The target is a zinc finger protein, or possibly one domain of it.

Target sequence: MSEIVVYELDRPGAARSPAASSAGPASGAERRVRKVHAAPAAPGSRTTTGPRTLCGKDTFAMETAGWKPSEHPGAPWYPEEHASVVCPDCDAVMET

Starting binder, a 67-residue minibinder: SEIDRILRFFREFYGRKGPEAMLYYDAIADAAREMPADEFRRRAEAHVKEHAAIFPGLEEEWRRRFG

Here is the predicted structure of the unmutated complex.
Amino acid sequence: MSEIVVYELDRPGAARSPAASSAGPASGAERRVRKVHAAPAAPGSRTTTGPRTLCGKDTFAMETAGWKPSEHPGAPWYPEEHASVVCPDCDAVMET
Amino acid sequence: SEIDRILRFFREFYGRKGPEAMLYYDAIADAAREMPADEFRRRAEAHVKEHAAIFPGLEEEWRRRFG
């Protein structure tokens, strides 16, 4: 309920599509999501991540998703479009 | 270096906030070892904006030093 979805991204330039850079919007410069993690929210916040994911990785290098599990009852804790790259360790914790 | 200046900023700020806040510094320092300086600076700016609400003074002190 208080967890925040964060994205581990690919390194810049390694998998970036030239068409994505020509798309114009800032989202066109968006790097691919390498893995989806969950992190506890910081104490006293519903939107700010704590320092580490449930699997222990630093959140500093990750991008916060605009998707919150608590706002989607009945859905998985992650956006369906990223189901293939969900961190299994975070998933095990979230599915208990 | 710029990475060192930024790390010192977070160490000093979070050190004044206590041991739970220092966990943020520890994570930032871990990330710095694997990140180019320009990416680290961008992530530091995003971190400051995202955490300003839970750490009063963070964004103001960052701007004073780096802005």

The site is made of loops, chiefly the target's stretch from Ala42 to Thr64. It offers small polar residues and exposed backbone around Thr48, the rings of Pro51 and Phe60, and opposite charges at Arg52 and Asp58. The binder faced it with its second and third helices. All structures and binding effects described here are computed predictions, not measurements.

## Round 1: A31M, R43S, H47M

Predicted affinity fell sharply. The binder's Ala31, Arg43 and His47 had all rested against the target's Phe60, and Arg43 had hydrogen-bonded to the target's Met62 backbone. The variant could not be placed reliably, but reshaping several walls of one pocket plausibly spoiled its fit around the ring.

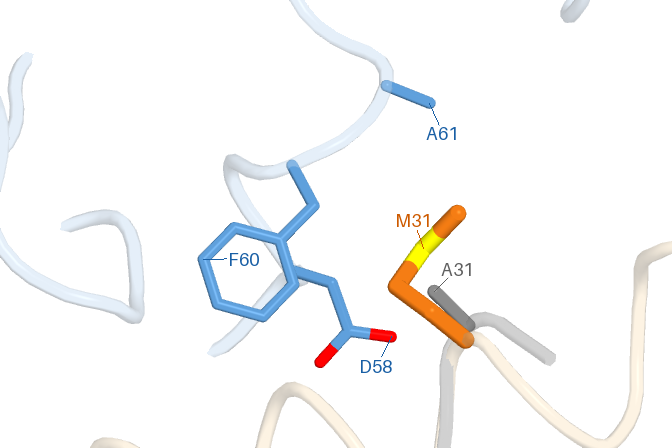
A31M near the target's Asp58, Phe60 and Ala61, with the old side chain gray, the new one orange and target residues blue. Here and below, any dashes link polar atoms that lie close in one sampled model; the text follows the consensus of the predictions, so the two can differ.

## Round 2: Y24F, H47Y, E50L

These mutations lowered predicted affinity. The binder's Phe24 still lay against the target's Gly50 and Pro51, but lacked the hydroxyl that had bonded to the Thr49 backbone. Binder Tyr47 kept contact with target Phe60. Hydrogen bonds from binder positions 50 and 51 to the threonine stretch also disappeared, probably outweighing a new salt bridge from binder Arg43 to target Glu63.

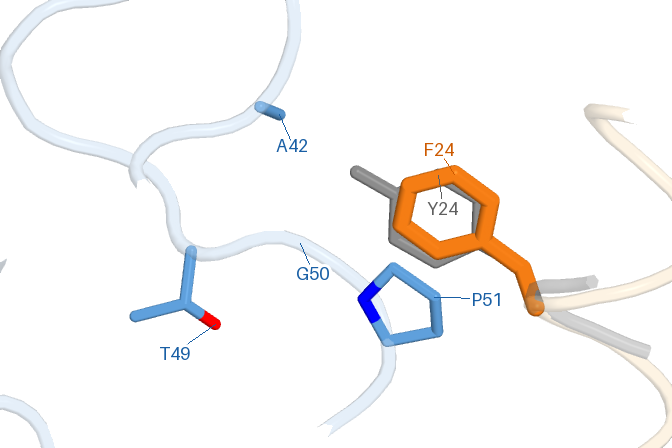
Y24F beside the target's Thr49, Gly50 and Pro51.

## Round 3: E39W, F40N, H51L

Predicted affinity dropped steeply, and no trustworthy complex emerged. The binder's Glu39 had paired with target Arg31, Phe40 had touched target Phe60, and His51 had bonded to the target's Thr49 backbone. Each replacement discarded the relevant chemistry, so any could have been responsible.

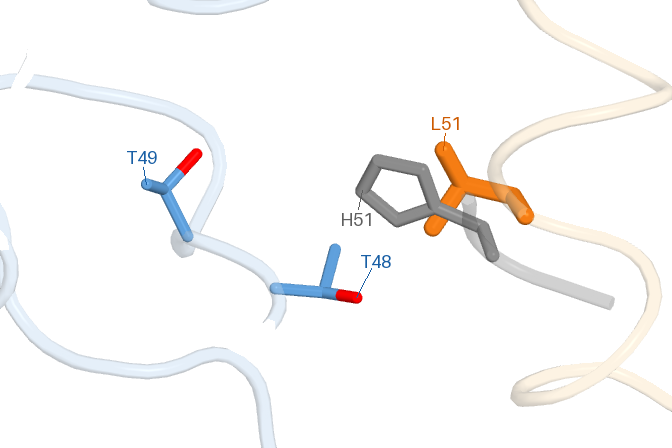
H51L beside the target's Thr48 and Thr49.

## Round 4: D30R, M35L

Predicted affinity held about level. Reversing the charge at binder position 30 exchanged a salt bridge with target Arg52 for one with Asp58, while leaving the new arginine near the positive Arg52. Binder Leu35 only grazed target Phe60 and Ala61, which methionine had contacted. The starting design remained the best design so far.

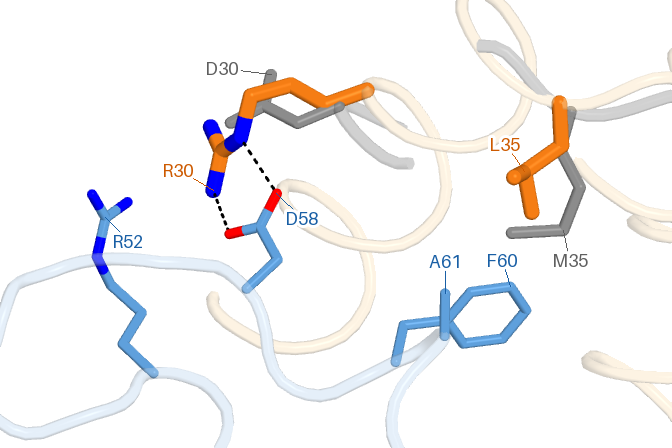
D30R and M35L with the target's Arg52, Asp58, Phe60 and Ala61.

## Round 5: D26A, A27Q, I54V

The result was a fall in predicted affinity. The binder's Gln27 kept alanine's contacts with target Pro51 and Asp58, Ala26 lost a faint touch on Arg52, and Val54 settled against Thr48. The likelier costs were indirect: binder Tyr24 lost its hydrogen bond, and binder Asp30 lost its salt bridge and sat near the similarly charged target Asp58.

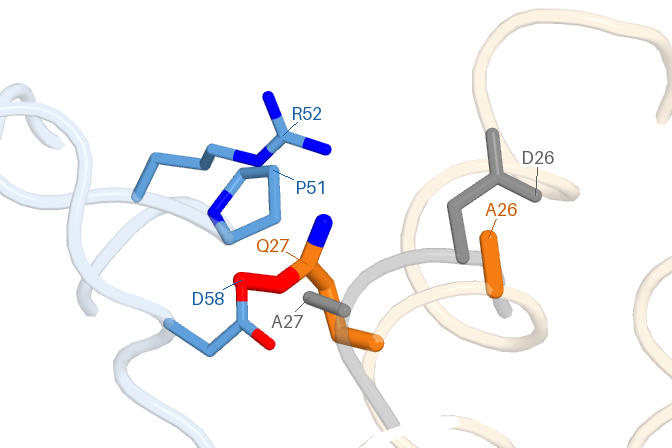
A27Q and D26A near the target's Pro51, Arg52 and Asp58.

## Round 6: D30E, A44V

Predicted affinity fell, and the binder's placement became uncertain. Its Asp30 had paired with target Arg52, and its Ala44 had adjoined target Phe60. Both replacements kept the chemistry but added size, which may have misaligned the charge pair or crowded the ring.

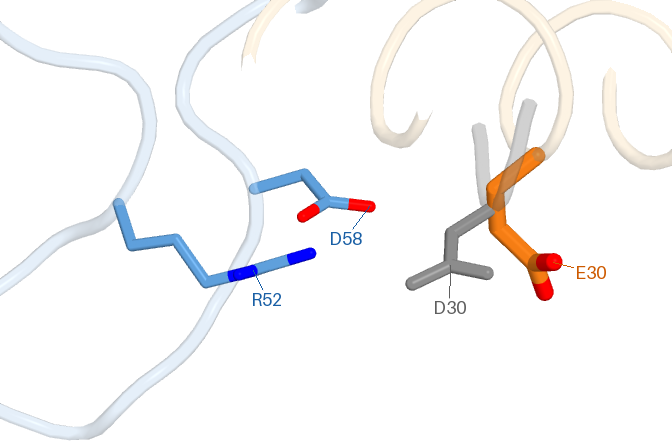
D30E with the target's Arg52 and Asp58.

## Round 7: G15D, M35L, I54A

A large fall in predicted affinity followed, with no dependable model of the complex. The binder's Gly15 had made no lasting target contact, and Ile54 had only brushed target Ala42, Ser45 and Thr48. Since M35L was tolerated in round 4, the other mutations are likelier culprits, though these sparse contacts do not explain the loss.

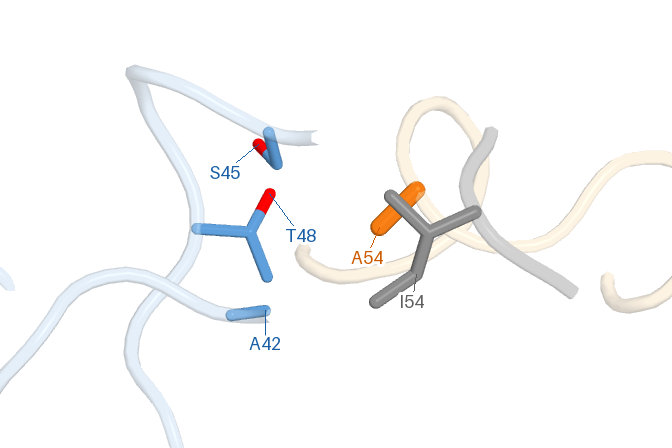
I54A near the target's Ala42, Ser45 and Thr48.

## Round 8: D30R, H51K, A53E

Predicted affinity rose. The binder's Lys51 kept histidine's bond to the target's Thr49 backbone and added hydrogen bonds to Thr48 and Thr49. Binder Glu53 reached target Ser45 and Thr47, where alanine had offered nothing, and Arg30 again paired with target Asp58. Binder Glu39 and Glu50 lost their bonds to target Arg31 and Thr48.

Long polar side chains suit a loop rich in hydroxyl groups. With D30R having brought no gain in round 4, the new hydrogen bonds are the likelier explanation. This became the best design so far.

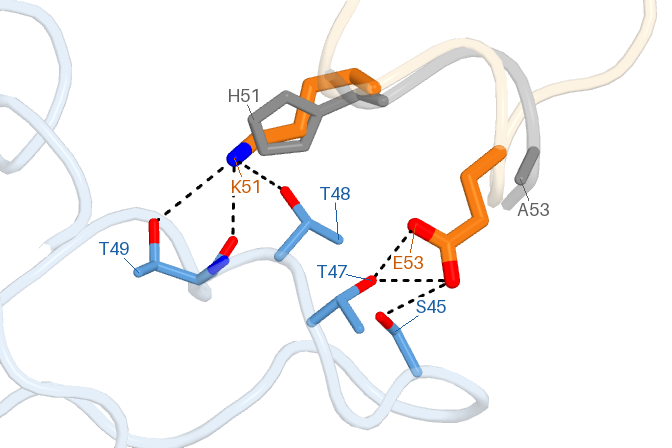
H51K and A53E with the target's Ser45, Thr47, Thr48 and Thr49.

## Round 9: R30M, E39I, K51A

Predicted affinity fell far below that of the round 8 design, and the binding position was unresolved. The binder's Arg30 and Glu39 had formed salt bridges with target Asp58 and Arg11, while Lys51 had bonded to the threonines. The nonpolar replacements could sustain none of these side-chain bonds.

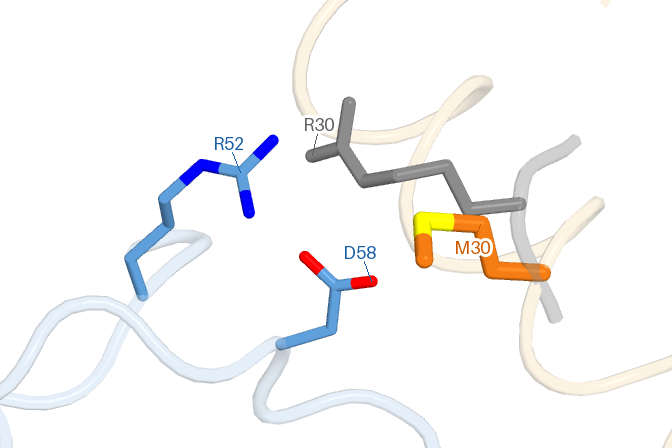
R30M with the target's Arg52 and Asp58.

## Round 10: L23V, I28F, K51T

This combination cut predicted affinity heavily, leaving no credible arrangement to inspect. The binder's Leu23 had touched target Pro51, and Ile28 target Phe60. Threonine at binder position 51 is polar but may be too short to make lysine's bonds, though the altered packing could also be responsible.

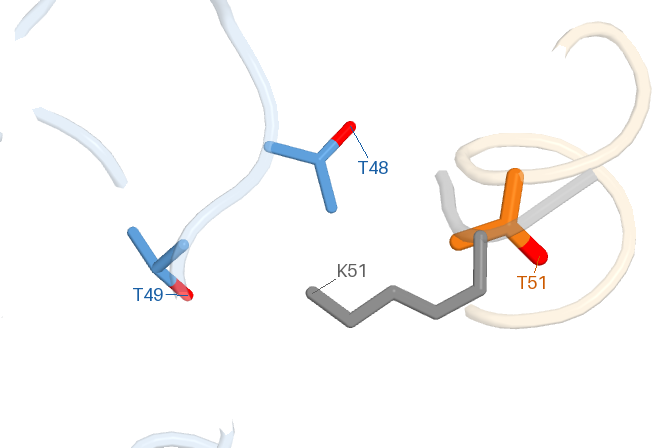
K51T beside the target's Thr48 and Thr49.

## Round 11: Y24G, F40M

Predicted affinity plunged, and the variant found no reliable position. Glycine removed the binder ring that had covered target Gly50 and Pro51, along with its bond to Thr49, and it also tends to destabilize helices. Binder Met40 put a flexible chain where a ring had met target Phe60.

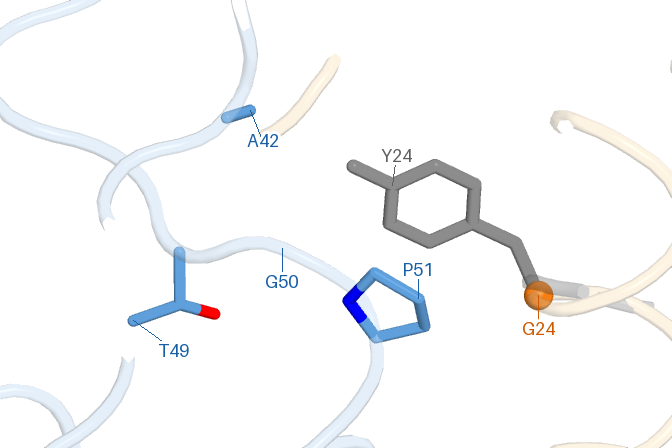
Y24G, laid onto the earlier design's pose, near the target's Ala42, Thr49, Gly50 and Pro51.

## Round 12: L23I, I28W, R43L

There was a steep fall in predicted affinity, without a convincing complex. The binder's Leu23 had met target Pro51, Ile28 had met Phe60, and Arg43 had met Phe60 and Ala61. As in round 10, an aromatic at binder position 28 may have been too bulky, although both rounds also changed position 23.

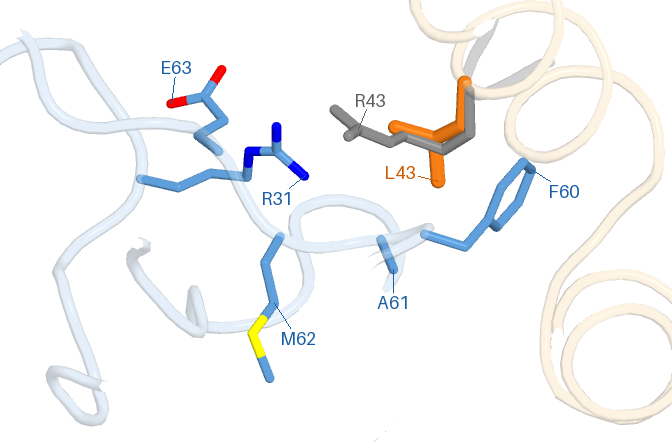
R43L, laid onto the earlier design's pose, near the target's Arg31 and Phe60 through Glu63.

## Round 13: L23E, A37P

Predicted affinity rose. The binder's Glu23 kept leucine's contact with target Pro51 and added a salt bridge to Arg52, which had lost its acidic partner with D30R. Glutamate suits such a spot, having a short hydrocarbon stem and a charged tip. Binder Glu39 also regained target Arg31. Binder Pro37, like alanine, stayed clear of the target, but may have helped start the third helix. Both mutations were carried forward.

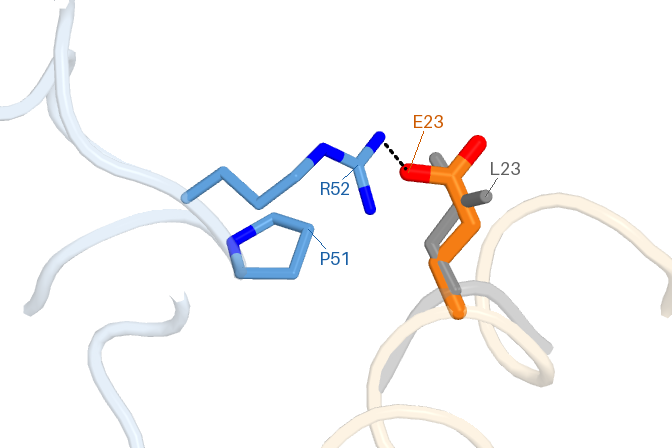
L23E beside the target's Pro51 and Arg52.

## Round 14: R30K, A44S, E50S

Against the round 13 design, predicted affinity fell sharply. The binder's Lys30 retained the salt bridge to target Asp58, Ser44 skimmed Phe60 as alanine had, and Ser50 bonded to Thr48 in place of a backbone bond. Binder Arg43 gained target Glu63, but Tyr24 lost its bond to target Thr49. These modest changes do not fully explain so large a fall.

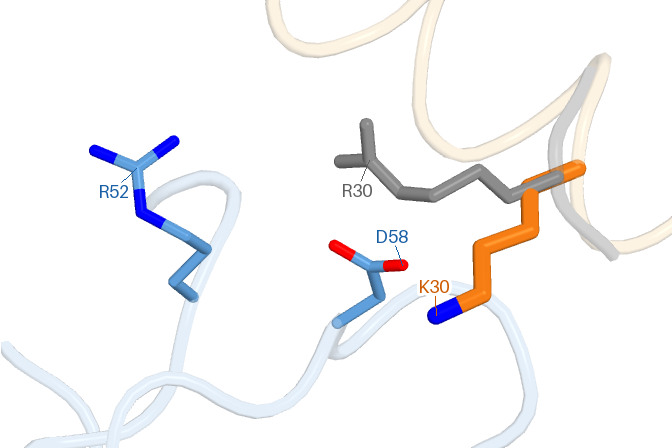
R30K with the target's Arg52 and Asp58.

## Round 15: E2R, M35L, A46I

These mutations raised predicted affinity and gave a new best design so far. The binder's Leu35 leaned on target Ala61, whereas methionine had touched Phe60. Binder positions 2 and 46 had no persistent target contact before or after. The contacts leave the gain unexplained; an effect on the binder's own fold is possible.

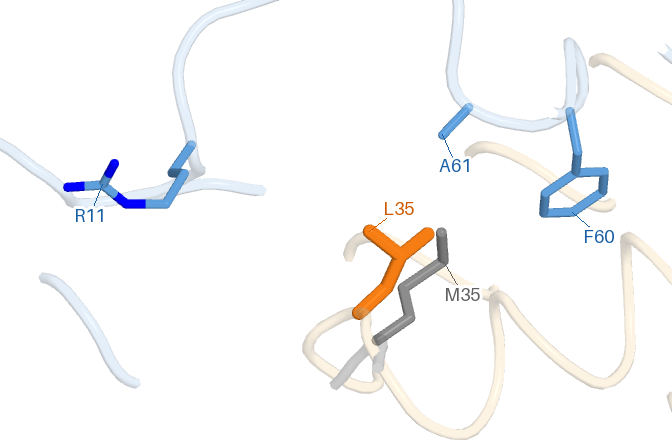
M35L near the target's Arg11, Phe60 and Ala61.

## Round 16: E23M, I28L, E50D

Predicted affinity fell relative to the round 15 design. The binder's Met23 touched target Pro51 and Arg52 but could not form glutamate's salt bridge. Binder Leu28 still met target Phe60, and Asp50 remained marginal, while Lys51 lost its close fit against target Thr48. The missing salt bridge is a plausible cause, consistent with round 13.

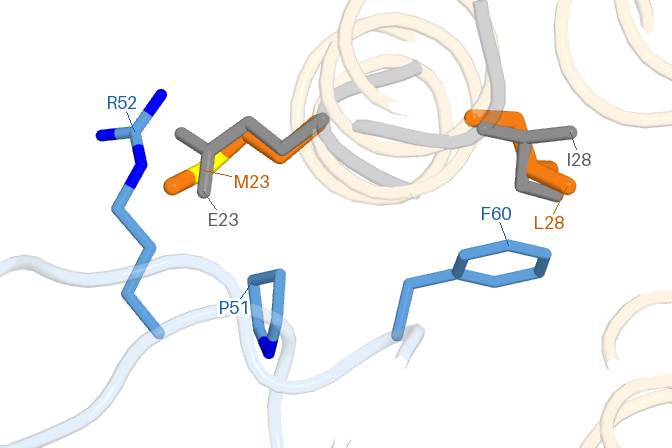
E23M and I28L with the target's Pro51, Arg52 and Phe60.

## Round 17: D38E, K51M, E53A

Predicted affinity took a large fall. The binder's Met51 lost lysine's hydrogen bonds to target Thr48 and Thr49, and Ala53 lost glutamate's to Ser45 and Thr47. Binder position 38 stayed off the interface. Methionine is nearly as long as lysine, suggesting that reach without a polar tip is insufficient here.

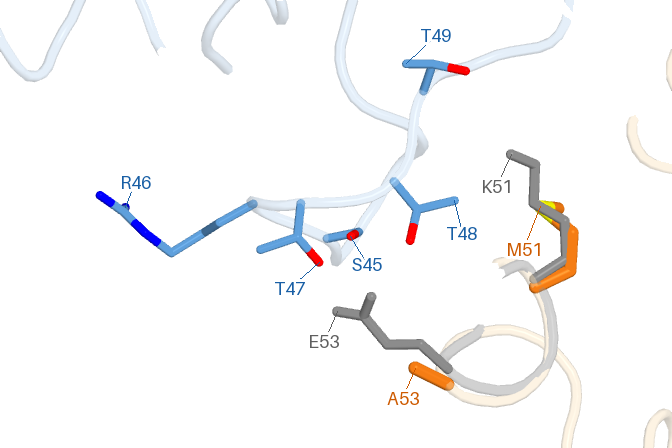
K51M and E53A along the target's Ser45 through Thr49.

## Round 18: A27Y, R30M

Predicted affinity declined steeply. The binder's Tyr27 kept alanine's contact with target Asp58 and extended to Arg52, while Met30 lost the Asp58 salt bridge and disengaged. A bulky ring between charged residues was probably a poor exchange for a charge pair.

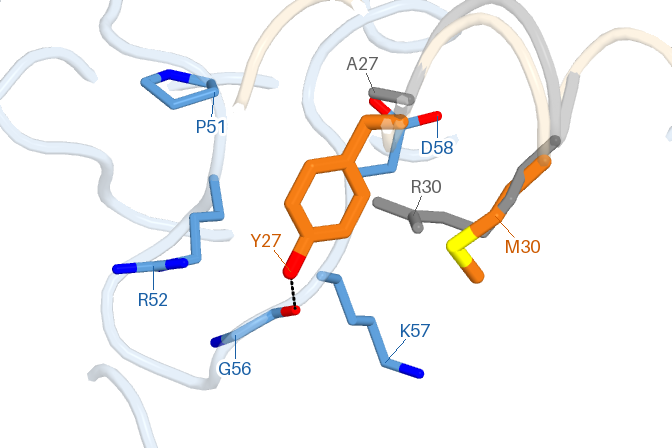
A27Y and R30M near the target's Pro51, Arg52 and Asp58.

## What the predictions favor

The round 15 design was the best overall, carrying E2R, L23E, D30R, M35L, A37P, A46I, H51K and A53E. Its predicted affinity was far above the starting design's, and its interface was modelled with confidence.

Final sequence: SRIDRILRFFREFYGRKGPEAMEYYDAIARAARELPPDEFRRRAEIHVKEKAEIFPGLEEEWRRRFG

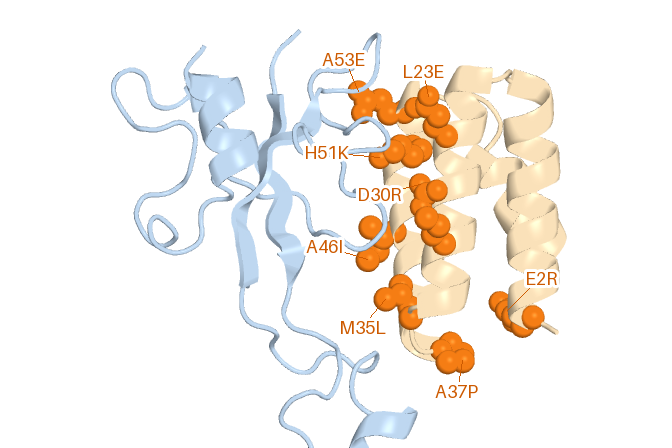
The final complex, with the target pale blue, the binder pale orange and side chains that differ from the start as orange spheres.

Mutations always came in groups, so individual preferences are inferences. Around the target's Phe60, the predictions favor keeping the binder's Ile28, Ala31, Phe40, Arg43 and His47, a largely nonpolar pocket whose arginine also bonds to nearby target backbone and Glu63.

Along the target's Ser45 to Thr49, they favor long hydrogen-bonding side chains, namely binder Lys51 and Glu53. Binder Tyr24 supplies both a ring for target Gly50 and Pro51 and a hydroxyl for the Thr49 backbone. Target charges are best met by their opposites: binder Glu23 for Arg52, binder Arg30 for Asp58, and binder Glu39 for Arg31.

The predictions argue against short or nonpolar residues at binder position 51, stripping the charge from 23 or 30, replacing Tyr24 or Phe40, and adding bulk at 27, 28, 31 or 44.